# Side-chain and backbone recognition of an XRE family regulator by a nanobody

A site that mixes helices with exposed loops poses two chemical problems at once: its nonpolar side chains need covering, while its polar groups need partners to replace the water that binding removes. The XRE family transcriptional regulator of a Candidatus Saccharibacteria bacterium presents such a site, approached here by a 125-residue nanobody. All structures and outcomes that follow are computed predictions, and none is an experimental measurement.

Target sequence: MNEAKLRKSIGSNLQKARKAKRLTQREVAEAVGLTTNYYATLEQGAAIASVETLYAVFKFLGVKASSIFPDRA

Starting nanobody sequence: QVQLVETGGGLVQTGGSLRLSCKASGRTSSLAIMGWFRQAPGKERDFVAKILLKIGFATYADSVKGRFTISRDNASNMVYLLMNNLKPEDTAVYYCAAGPPVDGGYFNVATAAYWGQGTQVTVSS

Predicted complex (target, then binder):
């Protein structure tokens, strides 16, 4: 899996987790210290946040890293 | 604008404890992150701890994990750094820092928007 596909897979899984909790992108972004626009780019696979920020997003959404990062092929 | 004022520094023996306080005032509703940095004599200003104000998620430098605790009191716009089991290498000027939401979530010396004046912590043997 190339880097761009990985970012899009991570972003898609973040979106699914967020929507499952009925949260807006703004609500997630504010909780973890990101701008709403930047968080949106994470869900689109256009950027990736620091490891610490990703961890805060996982914690806020109540999900494990395994549910966000794709399985090995 | 946001103003940050640190208190609680001082002289303490090795193994002792101190609690630093940082009061934020001004347009504090714009803040997303607060934290602590320190600068030892002859060294650069280094990260110590940060906390996401909305959810209370804390992150620490490896050198202080298990000894230092950052916390916040939303009602009083206060952030605290409880420093236990202090060592001579913890001697430094400690700075409170804060910032609004940022792209990428990075909070470091280059990206922190507001700084306090610093408070001296000296740990003697």
């Amino acid at each position: 899996m190339n880097e761009a596909k990985l970012r899009k897979s991570i972003g898609s899984n973040l979106q699914k987790a967020r929507k499952a909790k009925r949260l807006t992108q703004r609500e997630v972004a504010e909780a973890v210290g990101l701008t709403t626009n930047y968080y949106a780019t994470l869900e689109q696979g256009a950027a990736i946040a620091s490891v610490e920020t990703l961890y805060a997003v996982f914690k806020f959404l109540g999900v494990k890293a395994s549910s966000i990062f794709p399985d090995r092929a | 604008q946001v103003q940050l004022v640190e208190t609680g520094g001082g002289l303490v023996q090795t193994g002792g404890s101190l609690r630093l306080s940082c009061k934020a005032s001004g347009r504090t509703s714009s803040l997303a992150i607060m934290g602590w940095f320190r600068q030892a004599p002859g060294k650069e200003r280094d990260f110590v701890a940060k906390i996401l104000l909305k959810i209370g998620f804390a992150t620490y430098a490896d050198s202080v994990k298990g000894r230092f605790t950052i916390s916040r009191d939303n009602a009083s716009n206060m952030v605290y750094l409880l420093m236990n089991n202090l060592k001579p290498e913890d001697t430094a000027v400690y700075y409170c820092a804060a910032g609004p939401p940022v792209d990428g979530g990075y909070f470091n010396v280059a990206t922190a928007a507001y700084w306090g004046q610093g408070t001296q912590v000296t740990v003697s043997s």

Residues are numbered sequentially along each chain, without an antibody numbering scheme. In the starting model, the binder's CDR2 lies against helical target residues, including A31, V32, Y55, A56, K59 and F60, and binder K50 forms a salt bridge with target E52. CDR3 meets the target's G33–T35 loop, along with Y38, S50 and T53. Each trial modifies the working design, the best obtained so far, and is compared with it.

## 1. V102M

Following V102M, the predicted affinity of the binder increases. In CDR3, V102 makes a backbone-to-backbone hydrogen bond with target G33. M102 keeps this bond and extends the pairing to target T35, while binder T59 gains a hydrogen bond to target E52. Because the local gain involves the main chain, replacing the β-branched valine may let the loops align more closely. V102M is carried forward.

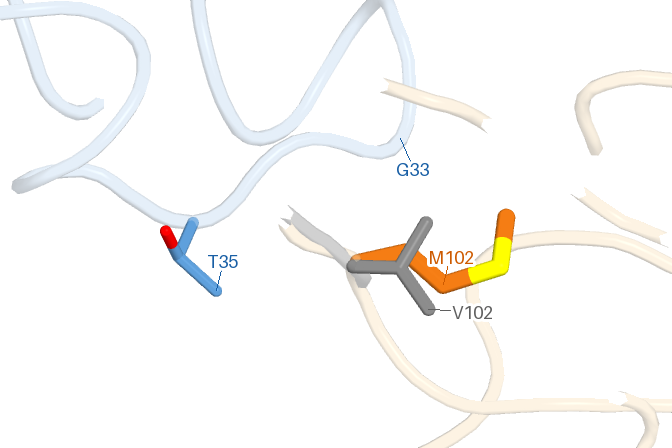
V102M beside target G33 and T35, with the old side chain in gray, the new in orange and target residues in blue. Only one of the repeated predictions is pictured each time, with dashes for its possible hydrogen bonds; the discussion ignores those that don't recur across predictions.

## 2. P101A+M102P

With P101A+M102P, the nanobody is expected to bind far less strongly, and the pair is set aside. In the working design, P101 rests against target L34 and T35, next to the backbone pairing of M102. The variant cannot be placed reliably, so its contacts are unknown. Proline lacks an amide hydrogen and could disrupt that pairing, but the smaller alanine may also contribute.

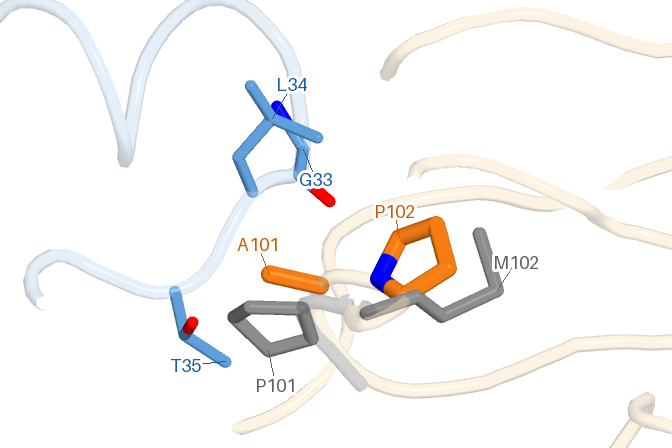
P101A+M102P laid onto the earlier design's pose, with target G33, L34 and T35.

## 3. L52G+M102W

The L52G+M102W variant is predicted to associate much less readily than the working design, which is retained. No dependable binding arrangement emerges. Glycine removes the side chain with which L52 covers target V32, and tryptophan puts a rigid, bulky ring where M102 pairs with target G33 and T35. Either substitution could account for the loss.

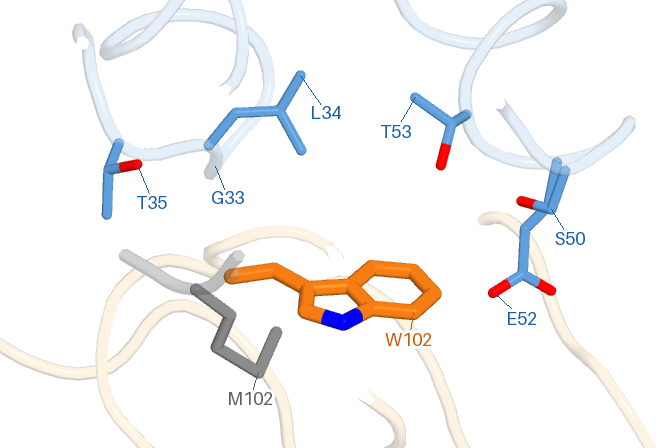
M102W among target G33, L34, T35, S50, E52 and T53.

## 4. A32F+G104P

Under A32F+G104P, computed affinity is sharply lowered, and neither substitution is kept. Binder A32, in CDR1, only grazes target G33, while binder G104 hydrogen-bonds through its backbone to target T53. The variant's position on the target is uncertain. Phenylalanine may crowd the target loop, or proline may forbid a conformation that glycine allows.

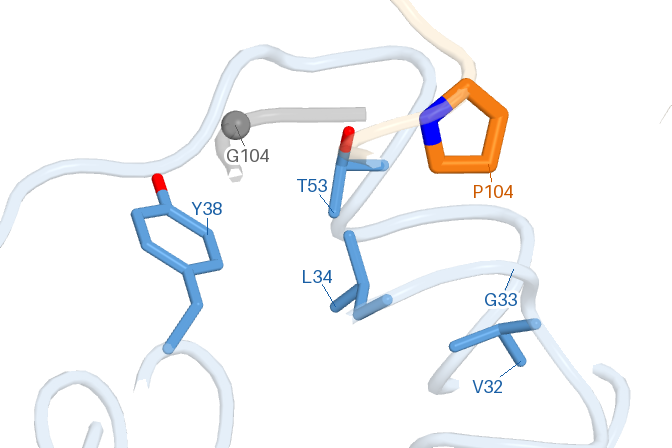
G104P laid onto the earlier design's pose, with target V32, G33, L34, Y38 and T53.

## 5. T59K+D103R

T59K+D103R is predicted to leave binding essentially unchanged, so the working design stands. K59 lies against target E52 without threonine's hydrogen bond. D103 hydrogen-bonds to target T35 and contacts Y38, whereas R103 merely brushes them. Binder Y106 gains contact with target E52. The lost hydrogen bonds appear either dispensable or compensated, and added positive charge brings no evident benefit.

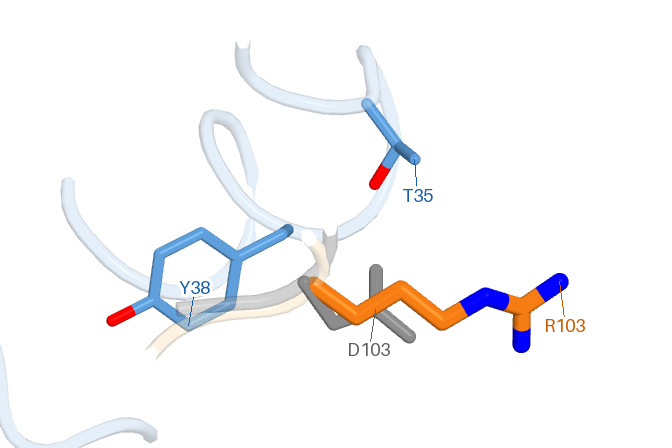
D103R near target T35 and Y38.

## 6. I55L+G104A

The change I55L+G104A is modelled as roughly neutral for binding and is not adopted. I55 touches target A31 and F60, while L55 keeps F60 and shifts toward A56 and K59. A104 gives up the backbone bond to target T53 and skims Y38. Contacts of binder D103 with target Y38, and of binder Y106 with target S50, also lapse. The interface seems able to absorb these small rearrangements.

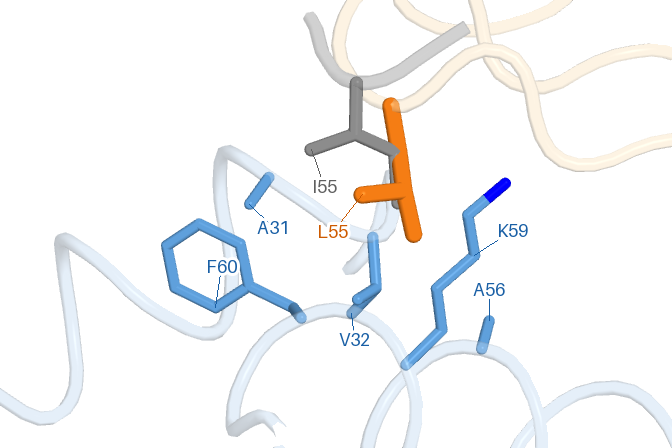
I55L with target A31, V32, A56, K59 and F60.

## 7. I55V+M102P

Following I55V+M102P, predicted affinity decreases greatly, and the working design is retained. Valine shortens the side chain that reaches target A31 and F60, and proline alters the backbone facing target G33 and T35. As in trial 2, no reliable complex results. The recurrence casts suspicion on M102P, although neither trial isolates it.

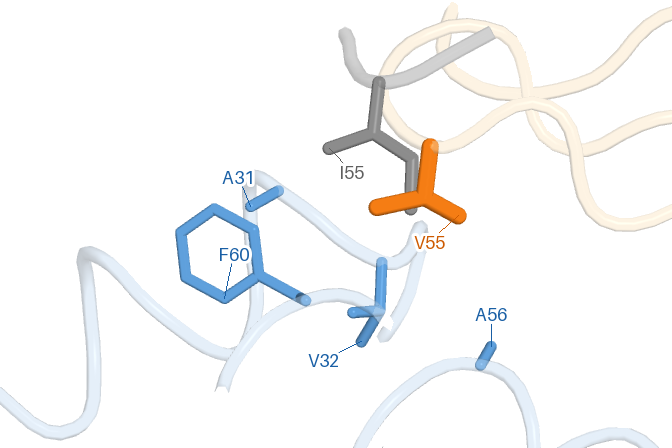
I55V with target A31, V32, A56 and F60.

## 8. D103Y

With D103Y, the nanobody is expected to bind about as strongly, and aspartate stays in place. Tyrosine forgoes the hydrogen bond to target T35 and lies against N37 and Y38, while binder I55 gains contact with target A56. Tolerance of so different a side chain suggests that binder position 103 has no strict need for negative charge.

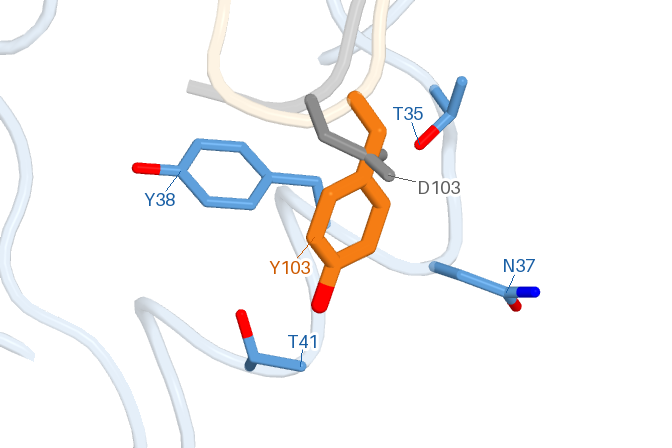
D103Y beside target T35, N37, Y38 and T41.

## 9. Y106F

The Y106F variant is predicted to associate about as readily as the working design and is not carried forward. Either ring rests on target S50, although binder D103 loses its contact with target Y38 in the variant. Since the substitution removes only a hydroxyl, that group probably contributes little here.

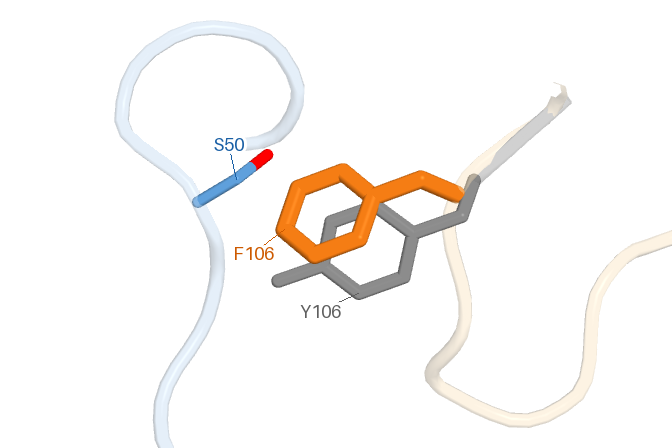
Y106F against target S50.

## 10. A32V+P101R

Under A32V+P101R, computed affinity is greatly lowered, and the pair is discarded. The variant has no trustworthy placement. Arginine puts a long, charged chain where the compact P101 ring meets target L34 and T35, and valine enlarges a residue already within reach of target G33. Both are plausible sources of a poor fit.

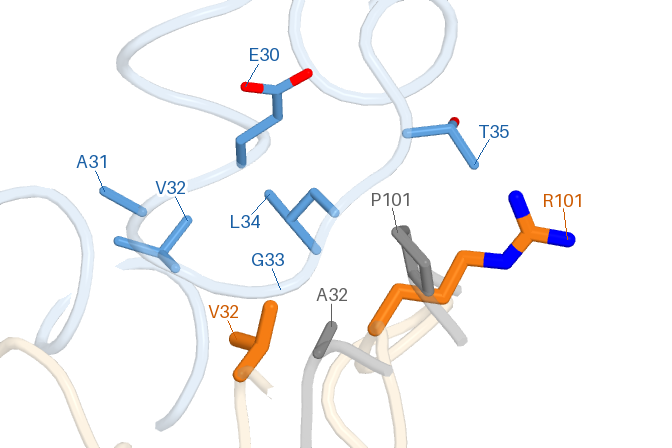
A32V+P101R along target residues E30 to T35.

## 11. L52M

L52M is predicted to make the nanobody a poorer binder, so leucine is kept. Methionine preserves the contact with target V32 and also reaches A56. However, binder F57 loses target K59, and binder D103 loses target Y38. Branched leucine may seat CDR2 better than the longer, more flexible methionine, so that extra reach at this position comes at a cost elsewhere.

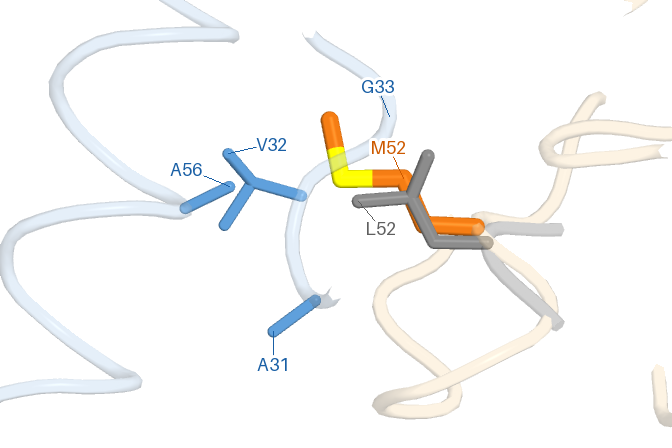
L52M with target A31, V32, G33 and A56.

## 12. F57H+P101I

The change F57H+P101I is modelled as strongly destabilizing for binding and is rejected. Its contacts cannot be assigned with confidence. Histidine is smaller and more polar than the F57 ring that spans target Y55, A56 and K59. Isoleucine remains nonpolar but releases proline's backbone constraint beside target L34 and T35. Either loss could be responsible.

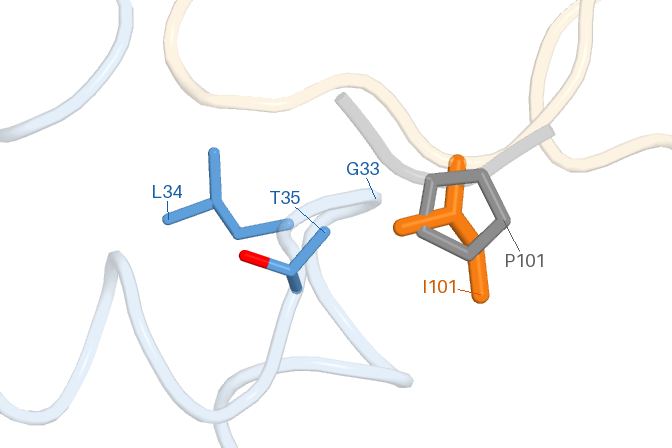
P101I beside target G33, L34 and T35.

## 13. K54V+D103S

Following K54V+D103S, predicted affinity increases, and both substitutions enter the working design. V54 touches target A31 as lysine does, but offers a compact, uncharged partner for its methyl group. S103 loses aspartate's hydrogen bond and only grazes target T35 and Y38.

The surrounding CDR3 contacts also shift. M102 now meets target L34, the backbones of G104 and G105 hydrogen-bond to target Y38 and T53 respectively, and binder Y106 leaves target S50. The gain could reflect a better nonpolar match, a resettled loop, or both.

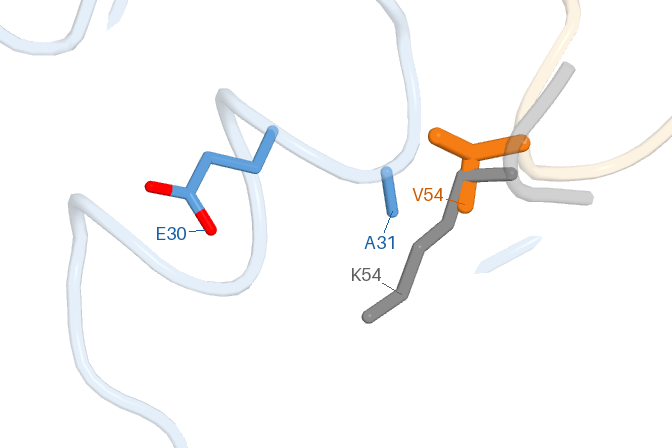
K54V near target E30 and A31.

## 14. I55L+P101L

With I55L+P101L, the nanobody is expected to bind far less strongly, and the working design stands. The model cannot settle on a complex, so the fate of the contacts with target A31, F60, L34 and T35 is unknown. I55L is tolerated in trial 6, albeit in another background, which makes loss of the P101 ring the likelier cause.

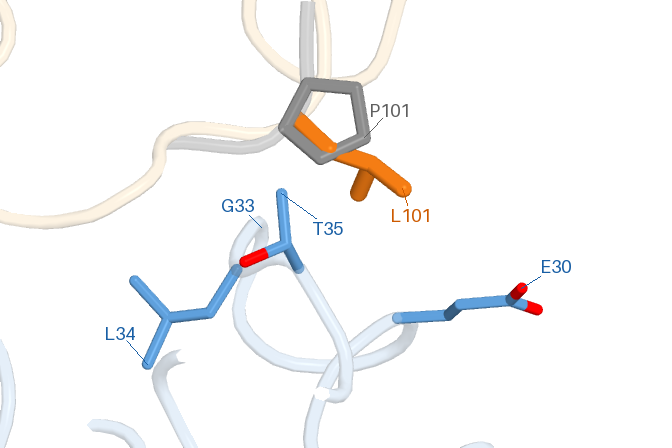
P101L with target E30, G33, L34 and T35.

## 15. L52Y+G104L

The L52Y+G104L variant is predicted to associate much less readily and is set aside. Y52 keeps the contact with target V32, reaches A56 and hydrogen-bonds to E52. L104 loses glycine's backbone bond to target Y38 and scarcely meets that residue. Added bulk at either position may impose strain that outweighs the new interactions, although the contacts alone do not explain so large a loss.

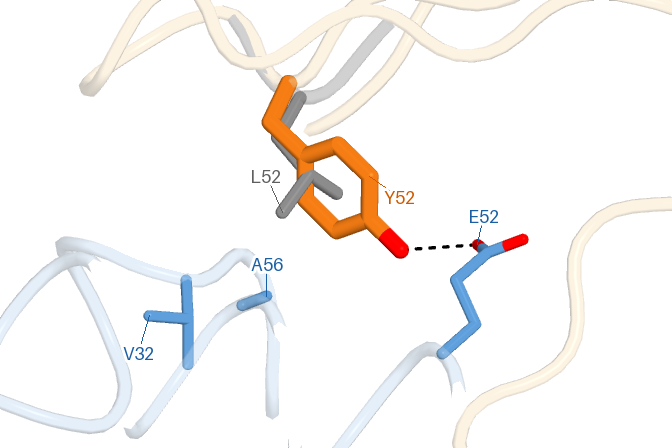
L52Y with target V32, E52 and A56.

## 16. F57Y+G105P

Under F57Y+G105P, computed affinity is raised, and both substitutions are carried forward. Y57 covers target Y55, A56 and K59 just as phenylalanine does. P105 exchanges glycine's backbone bond to target T53 for a bond to S50 and sits against A49. Binder Y106 regains target S50, while M102 loses target L34 and G104 loses its bond to target Y38. Proline may both stiffen CDR3 and supply a nonpolar surface suited to the target's alanine.

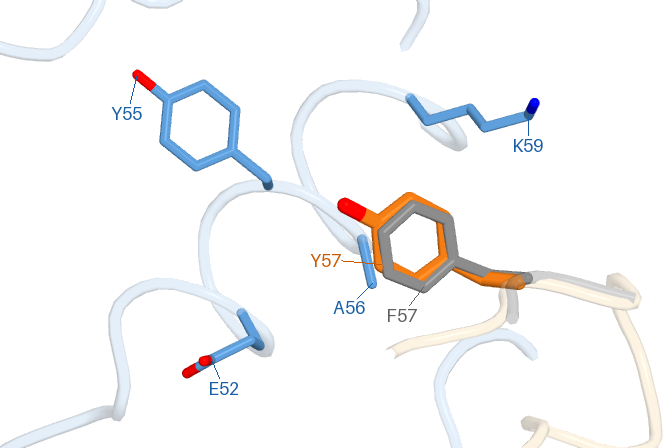
F57Y with target E52, Y55, A56 and K59.

## 17. M102I+P105G

M102I+P105G is predicted to make the nanobody a far poorer binder and is not adopted. I102 keeps the backbone pairing with target G33 and T35 and adds contact with L34. G105, by contrast, gives up target A49 and S50 and finds no lasting partner. Binder Y57 loses target Y55, while binder T59 gains a hydrogen bond to target E52. A looser CDR3, renewed β-branching at position 102, or both may be at fault.

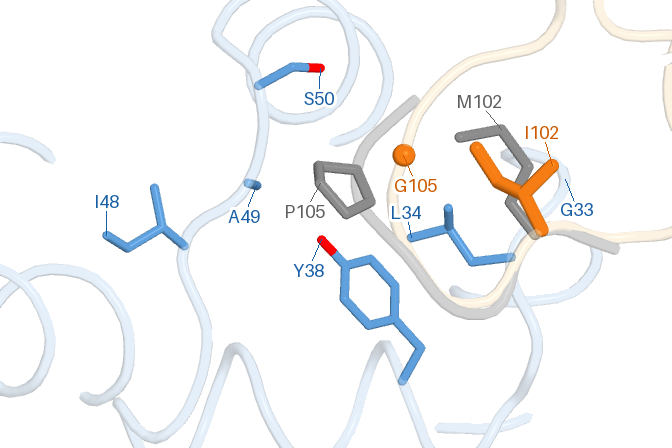
M102I+P105G with target G33, L34, Y38, I48, A49 and S50.

## 18. P105G

P105G alone is modelled as destabilizing for binding, so proline remains. Glycine again fails to sustain the contacts with target A49 and S50. This reversion isolates a contribution from P105 and supports its role in trial 16. The penalty is smaller than in trial 17, implying that M102I carries its own cost, at least when position 105 is glycine.

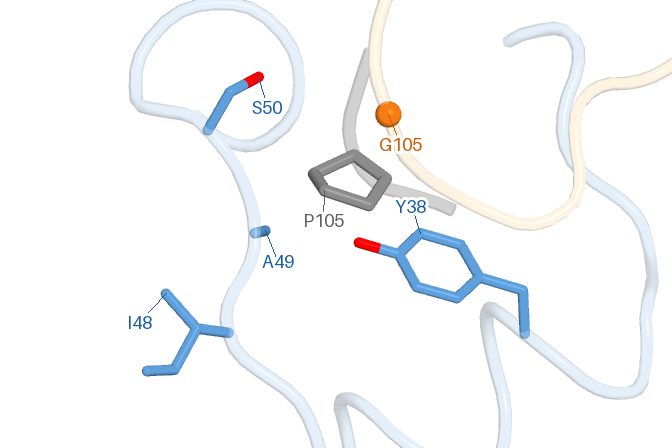
P105G near target Y38, I48, A49 and S50.

## 19. Y57F+S103D

Following Y57F+S103D, predicted affinity is approximately maintained, and the working design is kept. F57 covers the same target residues as tyrosine, namely Y55, A56 and K59. D103, like serine, only brushes target T35 and Y38, and binder M102 regains target L34. Unless the reversions offset each other, neither matters much. This points tentatively to K54V as the useful substitution in trial 13.

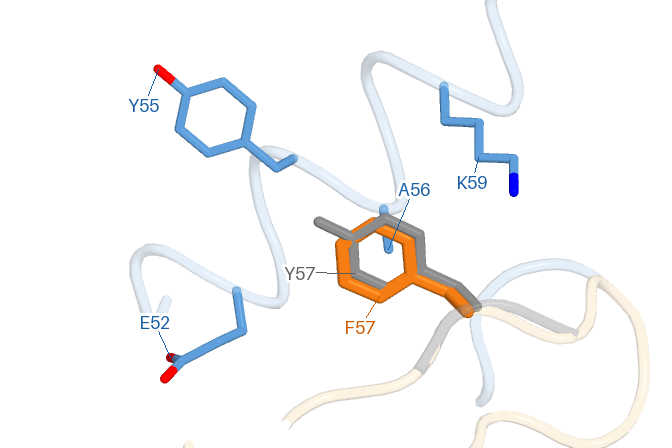
Y57F with target E52, Y55, A56 and K59.

## The resulting design and the requirements of the site

The best design overall is that of trial 16, which carries K54V+F57Y+V102M+D103S+G105P. It is predicted to bind far better than the starting nanobody, although confidence in its modelled interface is only moderate.

Final nanobody sequence: QVQLVETGGGLVQTGGSLRLSCKASGRTSSLAIMGWFRQAPGKERDFVAKILLVIGYATYADSVKGRFTISRDNASNMVYLLMNNLKPEDTAVYYCAAGPPMSGPYFNVATAAYWGQGTQVTVSS

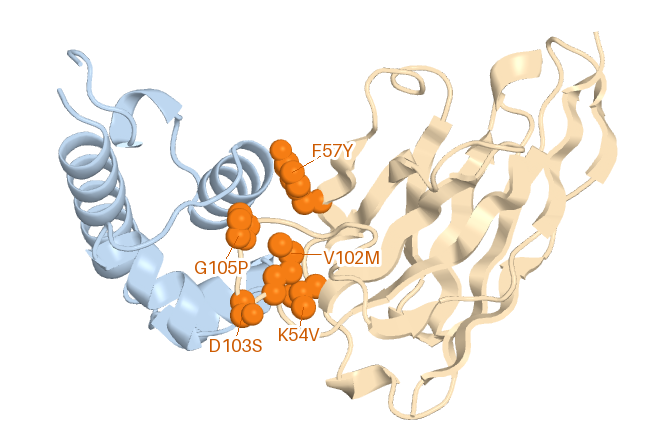
The whole final complex, with the target in pale blue, the binder in pale orange and side chains that differ from the start as orange spheres.

Against the target's helices, the predictions favor a largely nonpolar CDR2. Binder position 52 does best with leucine over target V32, and valine at 54 and isoleucine at 55 cover target A31, although the benefit of V54 is only inferred. At binder position 57, phenylalanine and tyrosine appear equally suited to target Y55, A56 and K59.

Against the target's loops, the predictions favor a particular CDR3 shape. Binder P101 rests on target L34 and T35, and an unbranched methionine at 102 accompanies backbone pairing with target G33 and T35. Binder P105 engages target A49 and S50, with an aromatic ring at 106 beside it. Of the adopted substitutions, M102 and P105 have the firmest support because each is tested alone. Position 103 is permissive, accepting small, aromatic and charged side chains.

The predictions argue against replacing binder L52 or P101, restoring glycine at 105, placing proline, tryptophan or a β-branched residue at 102, enlarging binder A32, or going beyond alanine in size at 104. Many of these cautions rest on paired substitutions and remain provisional. Overall, computed binding at this site appears to depend more on close fit and a suitably shaped backbone than on larger side chains that reach more of the target.